Nanobody design against 5-formyltetrahydrofolate cyclo-ligase

Target, 5-formyltetrahydrofolate cyclo-ligase from Nitrososphaerota: MVESKENIRKQFLQKRDGLSADFISISSKQIRKNLNKIEEYRNAQSVACYHSTGSEVKTHEIMQEILSHGKTLGLPRVKGNEIMFCDVKKFEDLEKGEFGIMEPKQNCPILEKFDIIVVPAIAMAENGQRLGYGMGYYDRFLAGKNTLTIALAYTKSIAKNIPKSDSDILIDMIVTEDGVIESKIG

Starting nanobody, numbered sequentially along the chain: QVQLQESGGGLVQAGGSLRLSCAASGSGVIIGAMGWYRQAPGKEREQVAGIWTDGTTYYADSVKGRFTISRDNDTVYLQMNSLKPEDTAVYYCAALPYLSGAYLRDLIYWGQGTQVTVSS

Predicted complex (target, then binder):
Amino acid sequence: MVESKENIRKQFLQKRDGLSADFISISSKQIRKNLNKIEEYRNAQSVACYHSTGSEVKTHEIMQEILSHGKTLGLPRVKGNEIMFCDVKKFEDLEKGEFGIMEPKQNCPILEKFDIIVVPAIAMAENGQRLGYGMGYYDRFLAGKNTLTIALAYTKSIAKNIPKSDSDILIDMIVTEDGVIESKIG
Amino acid sequence: QVQLQESGGGLVQAGGSLRLSCAASGSGVIIGAMGWYRQAPGKEREQVAGIWTDGTTYYADSVKGRFTISRDNDTVYLQMNSLKPEDTAVYYCAALPYLSGAYLRDLIYWGQGTQVTVSS
């Protein structure tokens, strides 16, 4: 019997929310180091990323690194049912929204194409199946695109199996604190 | 769809206490944050307090030390102590779906509001 995606989300989110601040900090730094082992990432000129919240793999240093190398950084914004990525040149381009979440200011241009998209996940299977937060935004954005996709996840967030829906997009690479898992090369 | 059911508002004398509660119901959506906003007549809506699934909290400066937010799954509570006449407002429960780093202003679920009136 395959457990429902909803139950798996709750279980893995609860586990991730239970991780210590020290574990999150140390693991996130190692994940950034392992991300830099990927040649396609080092050579990318435009990267879509996420601004981490809560127990997610921390992306602040990753975002700083992208900007410090003069690369284009796209950060997400939602309008309706769609996620889009806005050109962020500096952290001052972010503004505080509801619940204290930082988002790109309204005047940041929208970017449609990236060399690499870095995605969050609640859980990942090694075959590239991603379990997100249940809203489908990344799957809709990624549909029909050939952009290289990288998920950041703790080893504790690797699941044996994740149920697949027809609309789910498989992720090309997974980066954990233990290394890089290649699911598929796009 | 997430539906929010608020309770606990009312009339209270200055210095008194009230406890608001709000239960979220619905399927398929992880609620990442819940909280309370308020709007007094003629004023803009302001955030009062918020709480994330990991227990992280936020409070407006005007209520720090007097209000306490807590959460049990998809039910959020606001304990309001040492109430002042300036706390008089309609209080709205709000729930934000969890979406990493992307802001979901259009997807915030709002309750219908409950009146809190603090007499001097």

All structures and outcomes here are computational predictions, judged at the binding interface rather than measured.

Round 1. The binder takes serine in place of Gly28 in CDR1 and glutamate in place of Asp106 in CDR3. Gly28 grazes target Glu6 and Gly134, and Asp106 has no lasting contact. The predicted effect is neutral, so the starting design remains the baseline. Ser28 brushes target Glu6 and Arg9, while Glu106 finds no steady partner. Both changes are probably too mild and peripheral to matter.

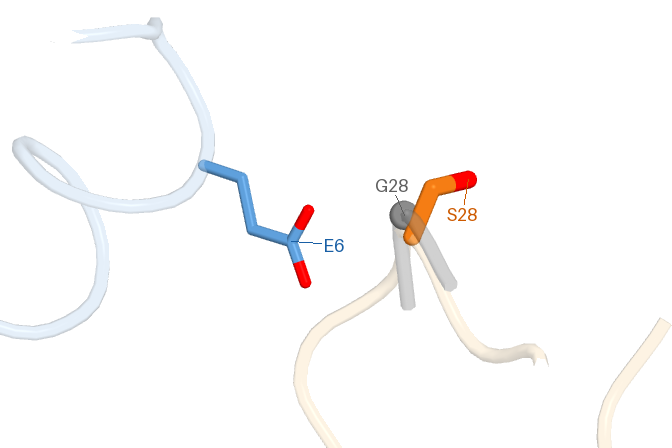
Serine in place of Gly28 near target Glu6, with the old residue gray, the new one orange and the target blue. Dashes in these pictures mark polar contacts in a single prediction; a bond that most other predictions lack is treated as absent in the text.

Round 2. CDR2 receives phenylalanine in place of Trp52, which rests on target Ile101, and asparagine in place of Asp54, which lies against target Asp17. The pair outperforms the baseline in silico and is carried forward. Phe52 meets both Phe99 and Ile101 of the target, and Asn54 contacts target Asp17 and Gly54. The amide plausibly relieves repulsion between two acids, though the smaller ring may also fit its hydrophobic patch better.

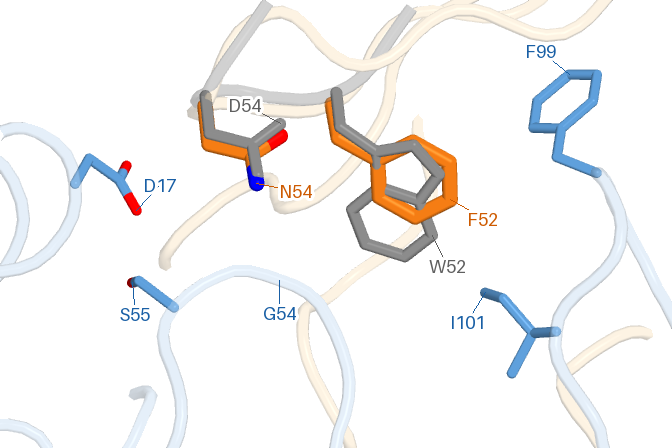
Phenylalanine in place of Trp52 and asparagine in place of Asp54, with target Asp17, Gly54, Phe99 and Ile101.

Round 3. CDR3 takes methionine in place of Leu99 and asparagine in place of Ser100. Leu99 leans on target Tyr137, while Ser100 touches target Tyr50 and hydrogen-bonds to Glu56. The predicted effect is strongly negative, and the baseline stays. The variant cannot be placed reliably on the target, so there are no contacts to explain the loss.

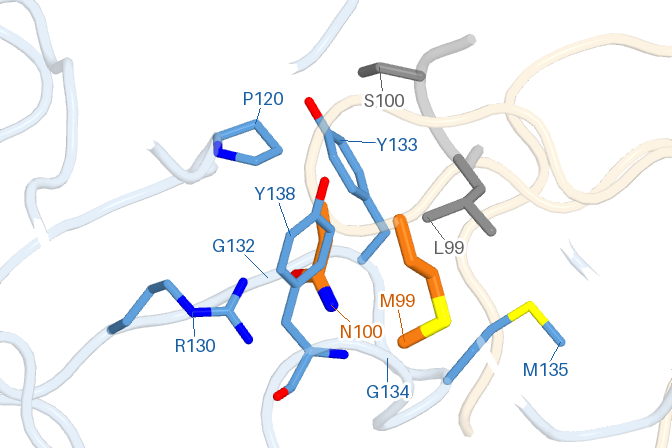
Methionine in place of Leu99 and asparagine in place of Ser100, overlaid on the baseline's pose near target Pro120, Tyr133, Met135 and Tyr138.

Round 4. The changes are histidine in place of Thr53 in CDR2 and isoleucine in place of Leu96 in CDR3. The threonine touches target Leu13 and hydrogen-bonds to Asp17, and the leucine sits against target Phe99. This variant underperforms in silico and is dropped. Both new residues keep those contacts and Ile96 adds target Glu98, but binder Leu107 leaves target Tyr137. The contacts offer no clear cause.

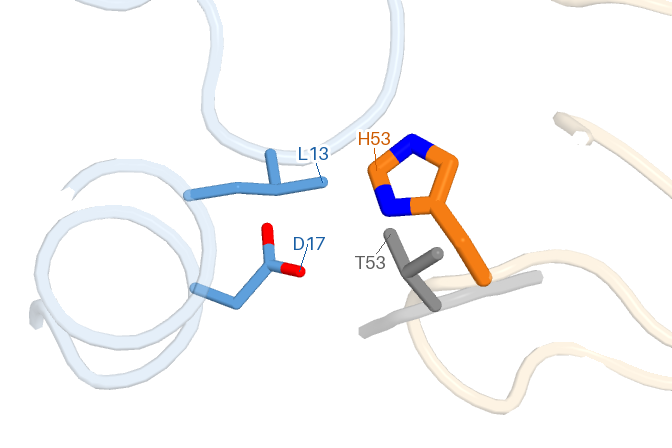
Histidine in place of binder Thr53, beside target Leu13 and Asp17.

Round 5. The binder gets aspartate in place of Asn54, which contacts target Asp17 and Gly54, and threonine in place of Ser100, the partner of target Tyr50 and Glu56. The predicted effect is negative, and neither is kept. Asp54 puts a negative charge back beside target Asp17. Thr100 touches both of the serine's partners but lacks the hydrogen bond to Glu56. Repulsion, the lost bond or both could be responsible.

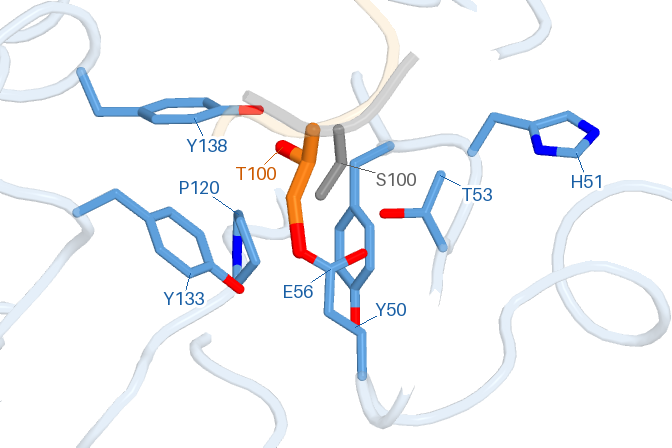
Threonine in place of Ser100, among target Tyr50, Glu56, Pro120 and Tyr138.

Round 6. CDR3 carries threonine in place of Asp106, which skims target Lys79 and Gly80, and isoleucine in place of Leu107, which lies against target Val78 and Tyr137. In silico the design underperforms by a wide margin and is set aside. Thr106 only grazes target Val78, and Ile107 makes slight contact with target Met135 and Tyr137. Binder Arg105 also comes close to the like-charged target Arg77. Looser hydrophobic packing and a poorer charge balance may both contribute.

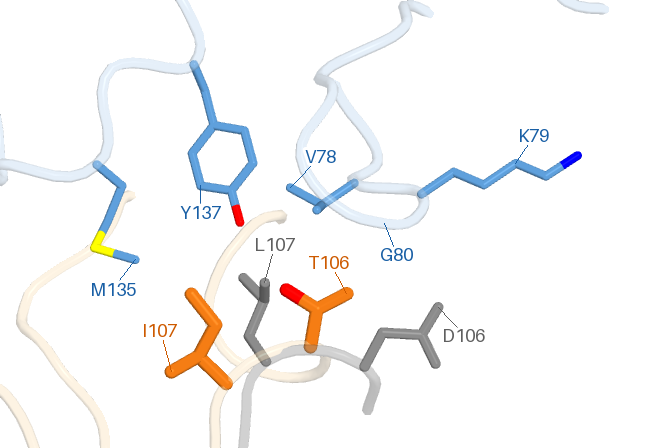
Threonine in place of Asp106 and isoleucine in place of Leu107, with target Val78, Lys79, Met135 and Tyr137.

Round 7. This round puts serine in place of Gly28, threonine in place of Leu99 and serine in place of Leu104. Gly28 lightly touches target Glu6, Arg9, Tyr133 and Gly134. Leu99 rests on target Tyr137, and the Leu104 backbone hydrogen-bonds to target Glu103. The predicted effect is positive, and all three join the baseline. Thr99 reaches target Tyr133 as well as Tyr137, while Ser104 touches target Val78 and hydrogen-bonds to the Gly80 backbone. Ser28 stays peripheral and was part of the neutral round 1, so the gain probably comes from the smaller, polar CDR3 residues.

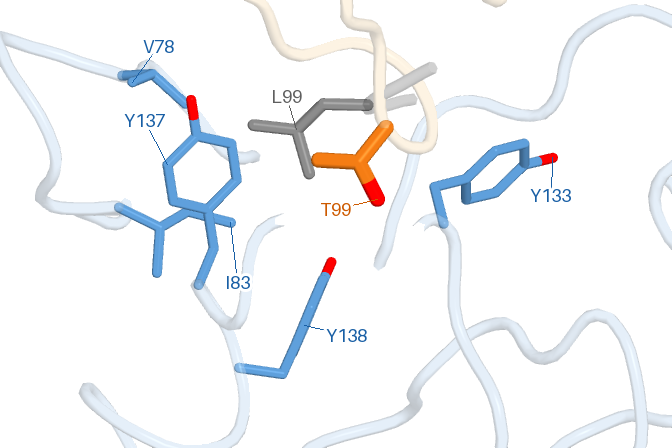
Threonine in place of Leu99, near target Val78, Tyr133, Tyr137 and Tyr138.

Round 8. CDR3 takes phenylalanine in place of Leu96 and lysine in place of Tyr103. Leu96 now only brushes target Glu98, Phe99 and Ile101. Tyr103 lies across target Gly97, Glu98, Ile101 and Glu103 and hydrogen-bonds to the Glu98 backbone. The variant heavily underperforms in silico, leaving the baseline unchanged. Phe96 settles against target Glu98 and Phe99, but Lys103 keeps only Ile101, and binder Ser104 loses its bond to target Gly80. Even with acids nearby, a flexible cation seems a poor substitute for the tyrosine.

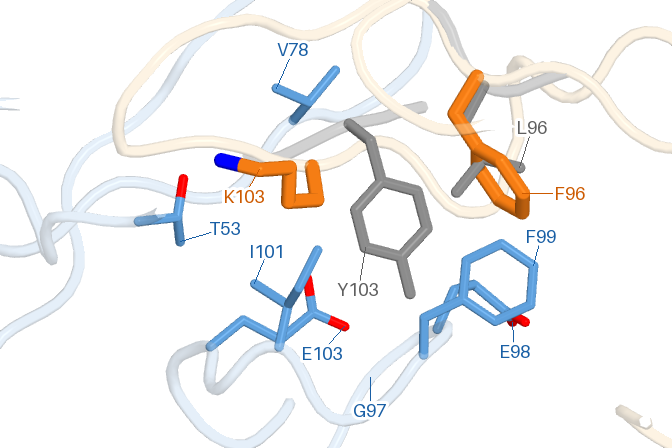
Phenylalanine in place of Leu96 and lysine in place of Tyr103, with target Glu98, Phe99, Ile101 and Glu103.

Round 9. The binder receives aspartate in place of Asn54, asparagine in place of Tyr58 and isoleucine in place of Ser104. On the target, Asn54 contacts Asp17 and Gly54, Tyr58 of CDR2 leans on Phe99, and Ser104 engages Val78 and Gly80. A large negative effect is predicted, and the set is discarded. Asp54 only skims target Gly54, and Asn58 hydrogen-bonds to the target Phe99 backbone. Ile104 reaches target Val78, Met135 and Tyr137 but gives up the Gly80 bond. The added hydrophobic contact apparently does not offset the lost polar ones.

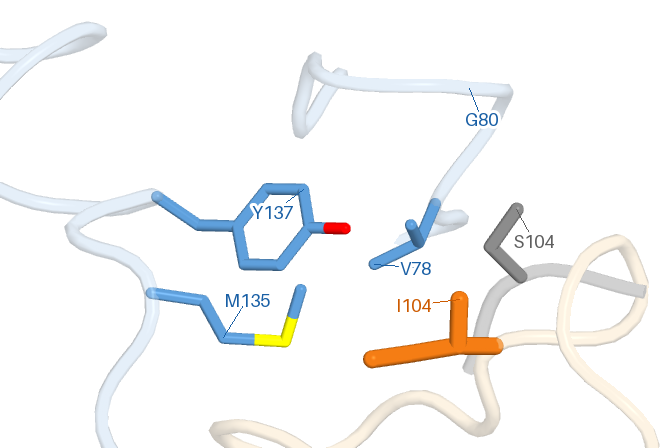
Isoleucine in place of Ser104, with target Val78, Gly80, Met135 and Tyr137.

Round 10. From the same baseline contacts, the changes are glycine in place of Asn54, asparagine in place of Tyr58 and leucine in place of Ser104. The predicted effect is again strongly negative, and the baseline holds. The glycine hardly reaches target Asp17, Asn58 bonds to the target Phe99 backbone, and Leu104 keeps only target Val78. As in round 9, binder Gln47 loses a hydrogen bond to target Glu98. Both rounds remove the same three side chains, so they cannot show which loss matters most.

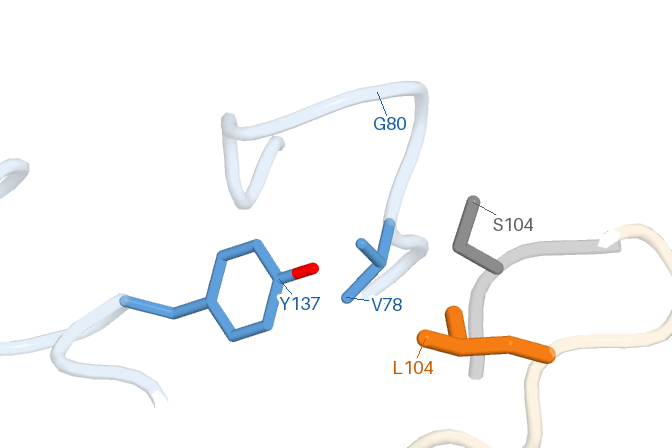
Leucine in place of Ser104, with target Val78, Gly80 and Tyr137.

Round 11. CDR2 takes alanine in place of Thr57, which has no stable target contact, and asparagine in place of Tyr58, which leans on target Phe99. This design outperforms in silico and becomes the baseline. Ala57 remains unengaged, while Asn58 hydrogen-bonds to the target Phe99 backbone. Binder framework residues Tyr37 and Gln47 gain bonds to the backbone of target Phe99 and Gly97, respectively. This network probably outweighs the contacts that CDR1 loses. The result also suggests that rounds 9 and 10 suffer from the changes at binder position 54, 104 or both.

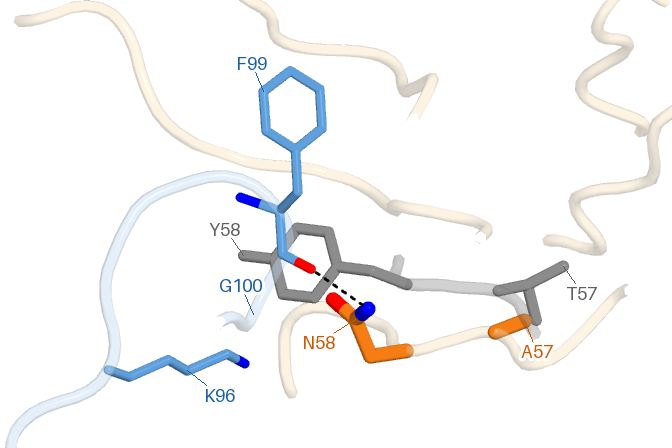
Alanine in place of Thr57 and asparagine in place of Tyr58, near target Lys96, Phe99 and Gly100.

Round 12. CDR3 gets glutamate in place of Ser100, which hydrogen-bonds to target Glu56, and leucine in place of Ile108, which touches target Glu98 and Phe99. The pair underperforms severely in silico and is not kept. Leu108 retains the same partners. Glu100 sits among target Pro120, Tyr133 and Tyr138, with a salt bridge to Arg130 and a bond to the Tyr133 backbone. However, the Glu56 bond disappears, and binder Tyr37 and Ala94 lose contacts with target Phe99. Enclosing a larger, charged group near an acid may cost more than the salt bridge returns.

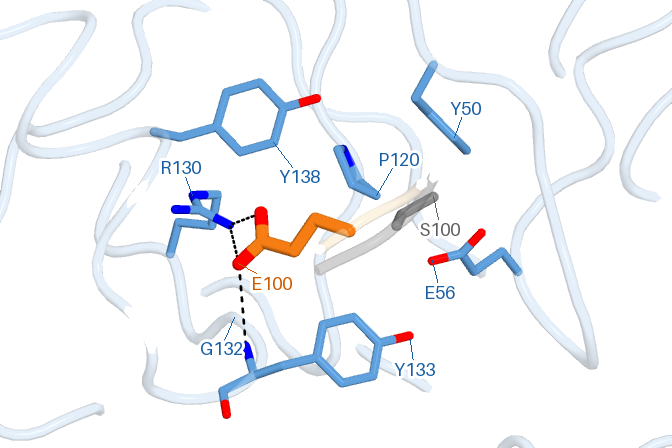
Glutamate in place of Ser100, among target Glu56, Pro120, Arg130, Tyr133 and Tyr138.

Round 13. The binder carries tryptophan in place of Tyr103 and glycine in place of Ser104. Tyr103 covers target Glu98, Ile101 and Glu103, hydrogen-bonding to Glu103 and the Glu98 backbone. Ser104 now only grazes target Val78, Gly80 and Tyr137. The predicted effect is negative and large, so both are dropped. Trp103 keeps only target Ile101, Gly104 has no steady partner, and binder Arg105 loses its salt bridge to target Glu103. Aromatic bulk alone does not appear to replace the tyrosine's fit and hydrogen bonds.

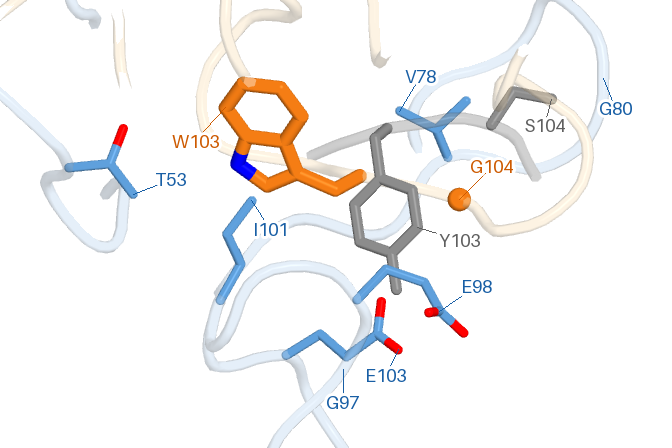
Tryptophan in place of Tyr103 and glycine in place of Ser104, with target Val78, Glu98, Ile101 and Glu103.

Round 14. CDR3 receives arginine in place of Tyr98, valine in place of Thr99 and tryptophan in place of Tyr103. Tyr98 and Thr99 lightly touch target Tyr133, while Tyr103 bonds to target Glu98 and Glu103. In silico the variant greatly underperforms the baseline, which stands. Arg98 forms a salt bridge with target Glu56, and Val99 meets target Val78 and Tyr137. Trp103 rests on target Thr53 and Ile101 without the tyrosine's hydrogen bonds. That loss, shared with round 13, is a likely contributor.

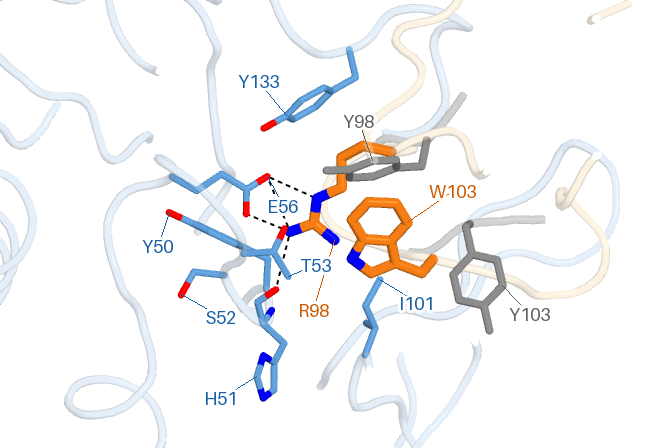
Arginine in place of Tyr98 and tryptophan in place of Tyr103, with target Thr53, Glu56, Ile101 and Tyr133.

Round 15. The changes are alanine in place of Ser100, the partner of target Glu56, and glutamate in place of Tyr103, which spans target Glu98, Ile101 and Glu103. The predicted effect is sharply negative, and neither carries forward. Ala100 touches target Pro120 and Tyr138 but has no hydroxyl for Glu56. The new glutamate keeps only target Ile101, and the salt bridge from binder Arg105 to target Glu103 breaks. Lost hydrogen bonds and an acid added beside an acidic patch are plausible causes.

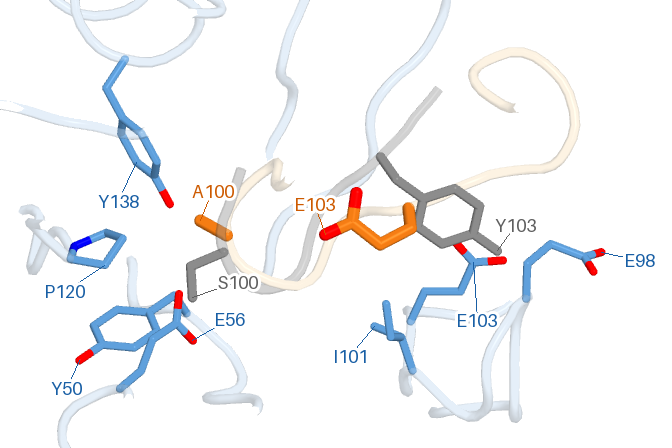
Alanine in place of Ser100 and glutamate in place of Tyr103, with target Glu56, Glu98, Ile101, Glu103 and Pro120.

Round 16. The binder takes glycine in place of Asn54, which contacts target Asp17 and Gly54, and valine in place of Thr99, which brushes target Tyr133. The design underperforms in silico, and the baseline is retained. The glycine bonds to target Asp17 through its backbone but loses the asparagine's packing, while Val99 lies against target Met135 and Tyr137. Removing the amide or the hydroxyl may be the cost, though the contacts do not settle which.

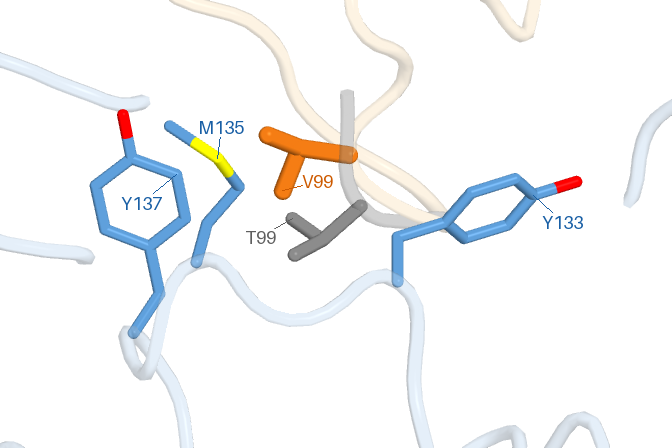
Valine in place of Thr99, with target Tyr133, Met135 and Tyr137.

The best design is the baseline from round 11, which carries Ser28, Phe52, Asn54, Ala57, Asn58, Thr99 and Ser104. It far outperforms the starting nanobody in silico, and its interface is predicted with confidence.

Final sequence: QVQLQESGGGLVQAGGSLRLSCAASGSSVIIGAMGWYRQAPGKEREQVAGIFTNGTANYADSVKGRFTISRDNDTVYLQMNSLKPEDTAVYYCAALPYTSGAYSRDLIYWGQGTQVTVSS

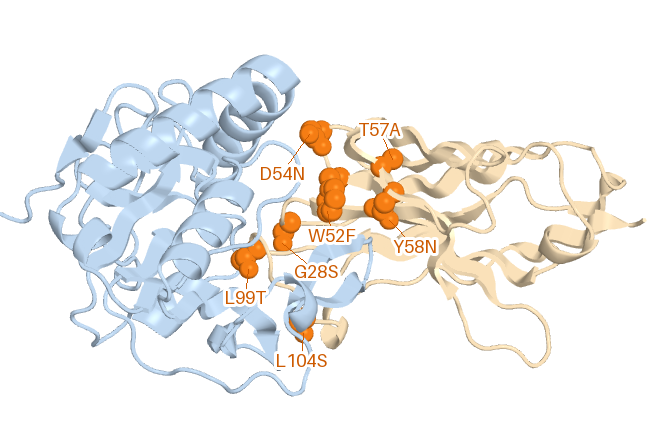
The whole final complex, with the target pale blue, the binder pale orange and the side chains that differ from the start as orange spheres.

The predictions favor a binder that surrounds the target stretch from Gly97 to Glu103. Binder Ala33, Phe52, Ala94, Leu96 and Ile108 supply hydrophobic surface for target Phe99 and Ile101. Binder Tyr37, Gln47, Asn58 and Tyr103 hydrogen-bond to the backbone of this stretch, and Arg105 pairs with its glutamates. Elsewhere, the target's acids are met by neutral polar residues: binder Thr53 and Asn54 at Asp17, and Ser100 at Glu56. Small hydroxyl side chains are favored at binder positions 99 and 104, with leucine at 107 against target Met135.

Because the changes always come in groups, each preference is an inference. On the binder, the predictions argue most consistently against replacing Ser100 or Tyr103. They also disfavor aspartate or glycine at 54, bulky hydrophobic residues at 104, and trading established hydrogen bonds for extra packing or a new salt bridge.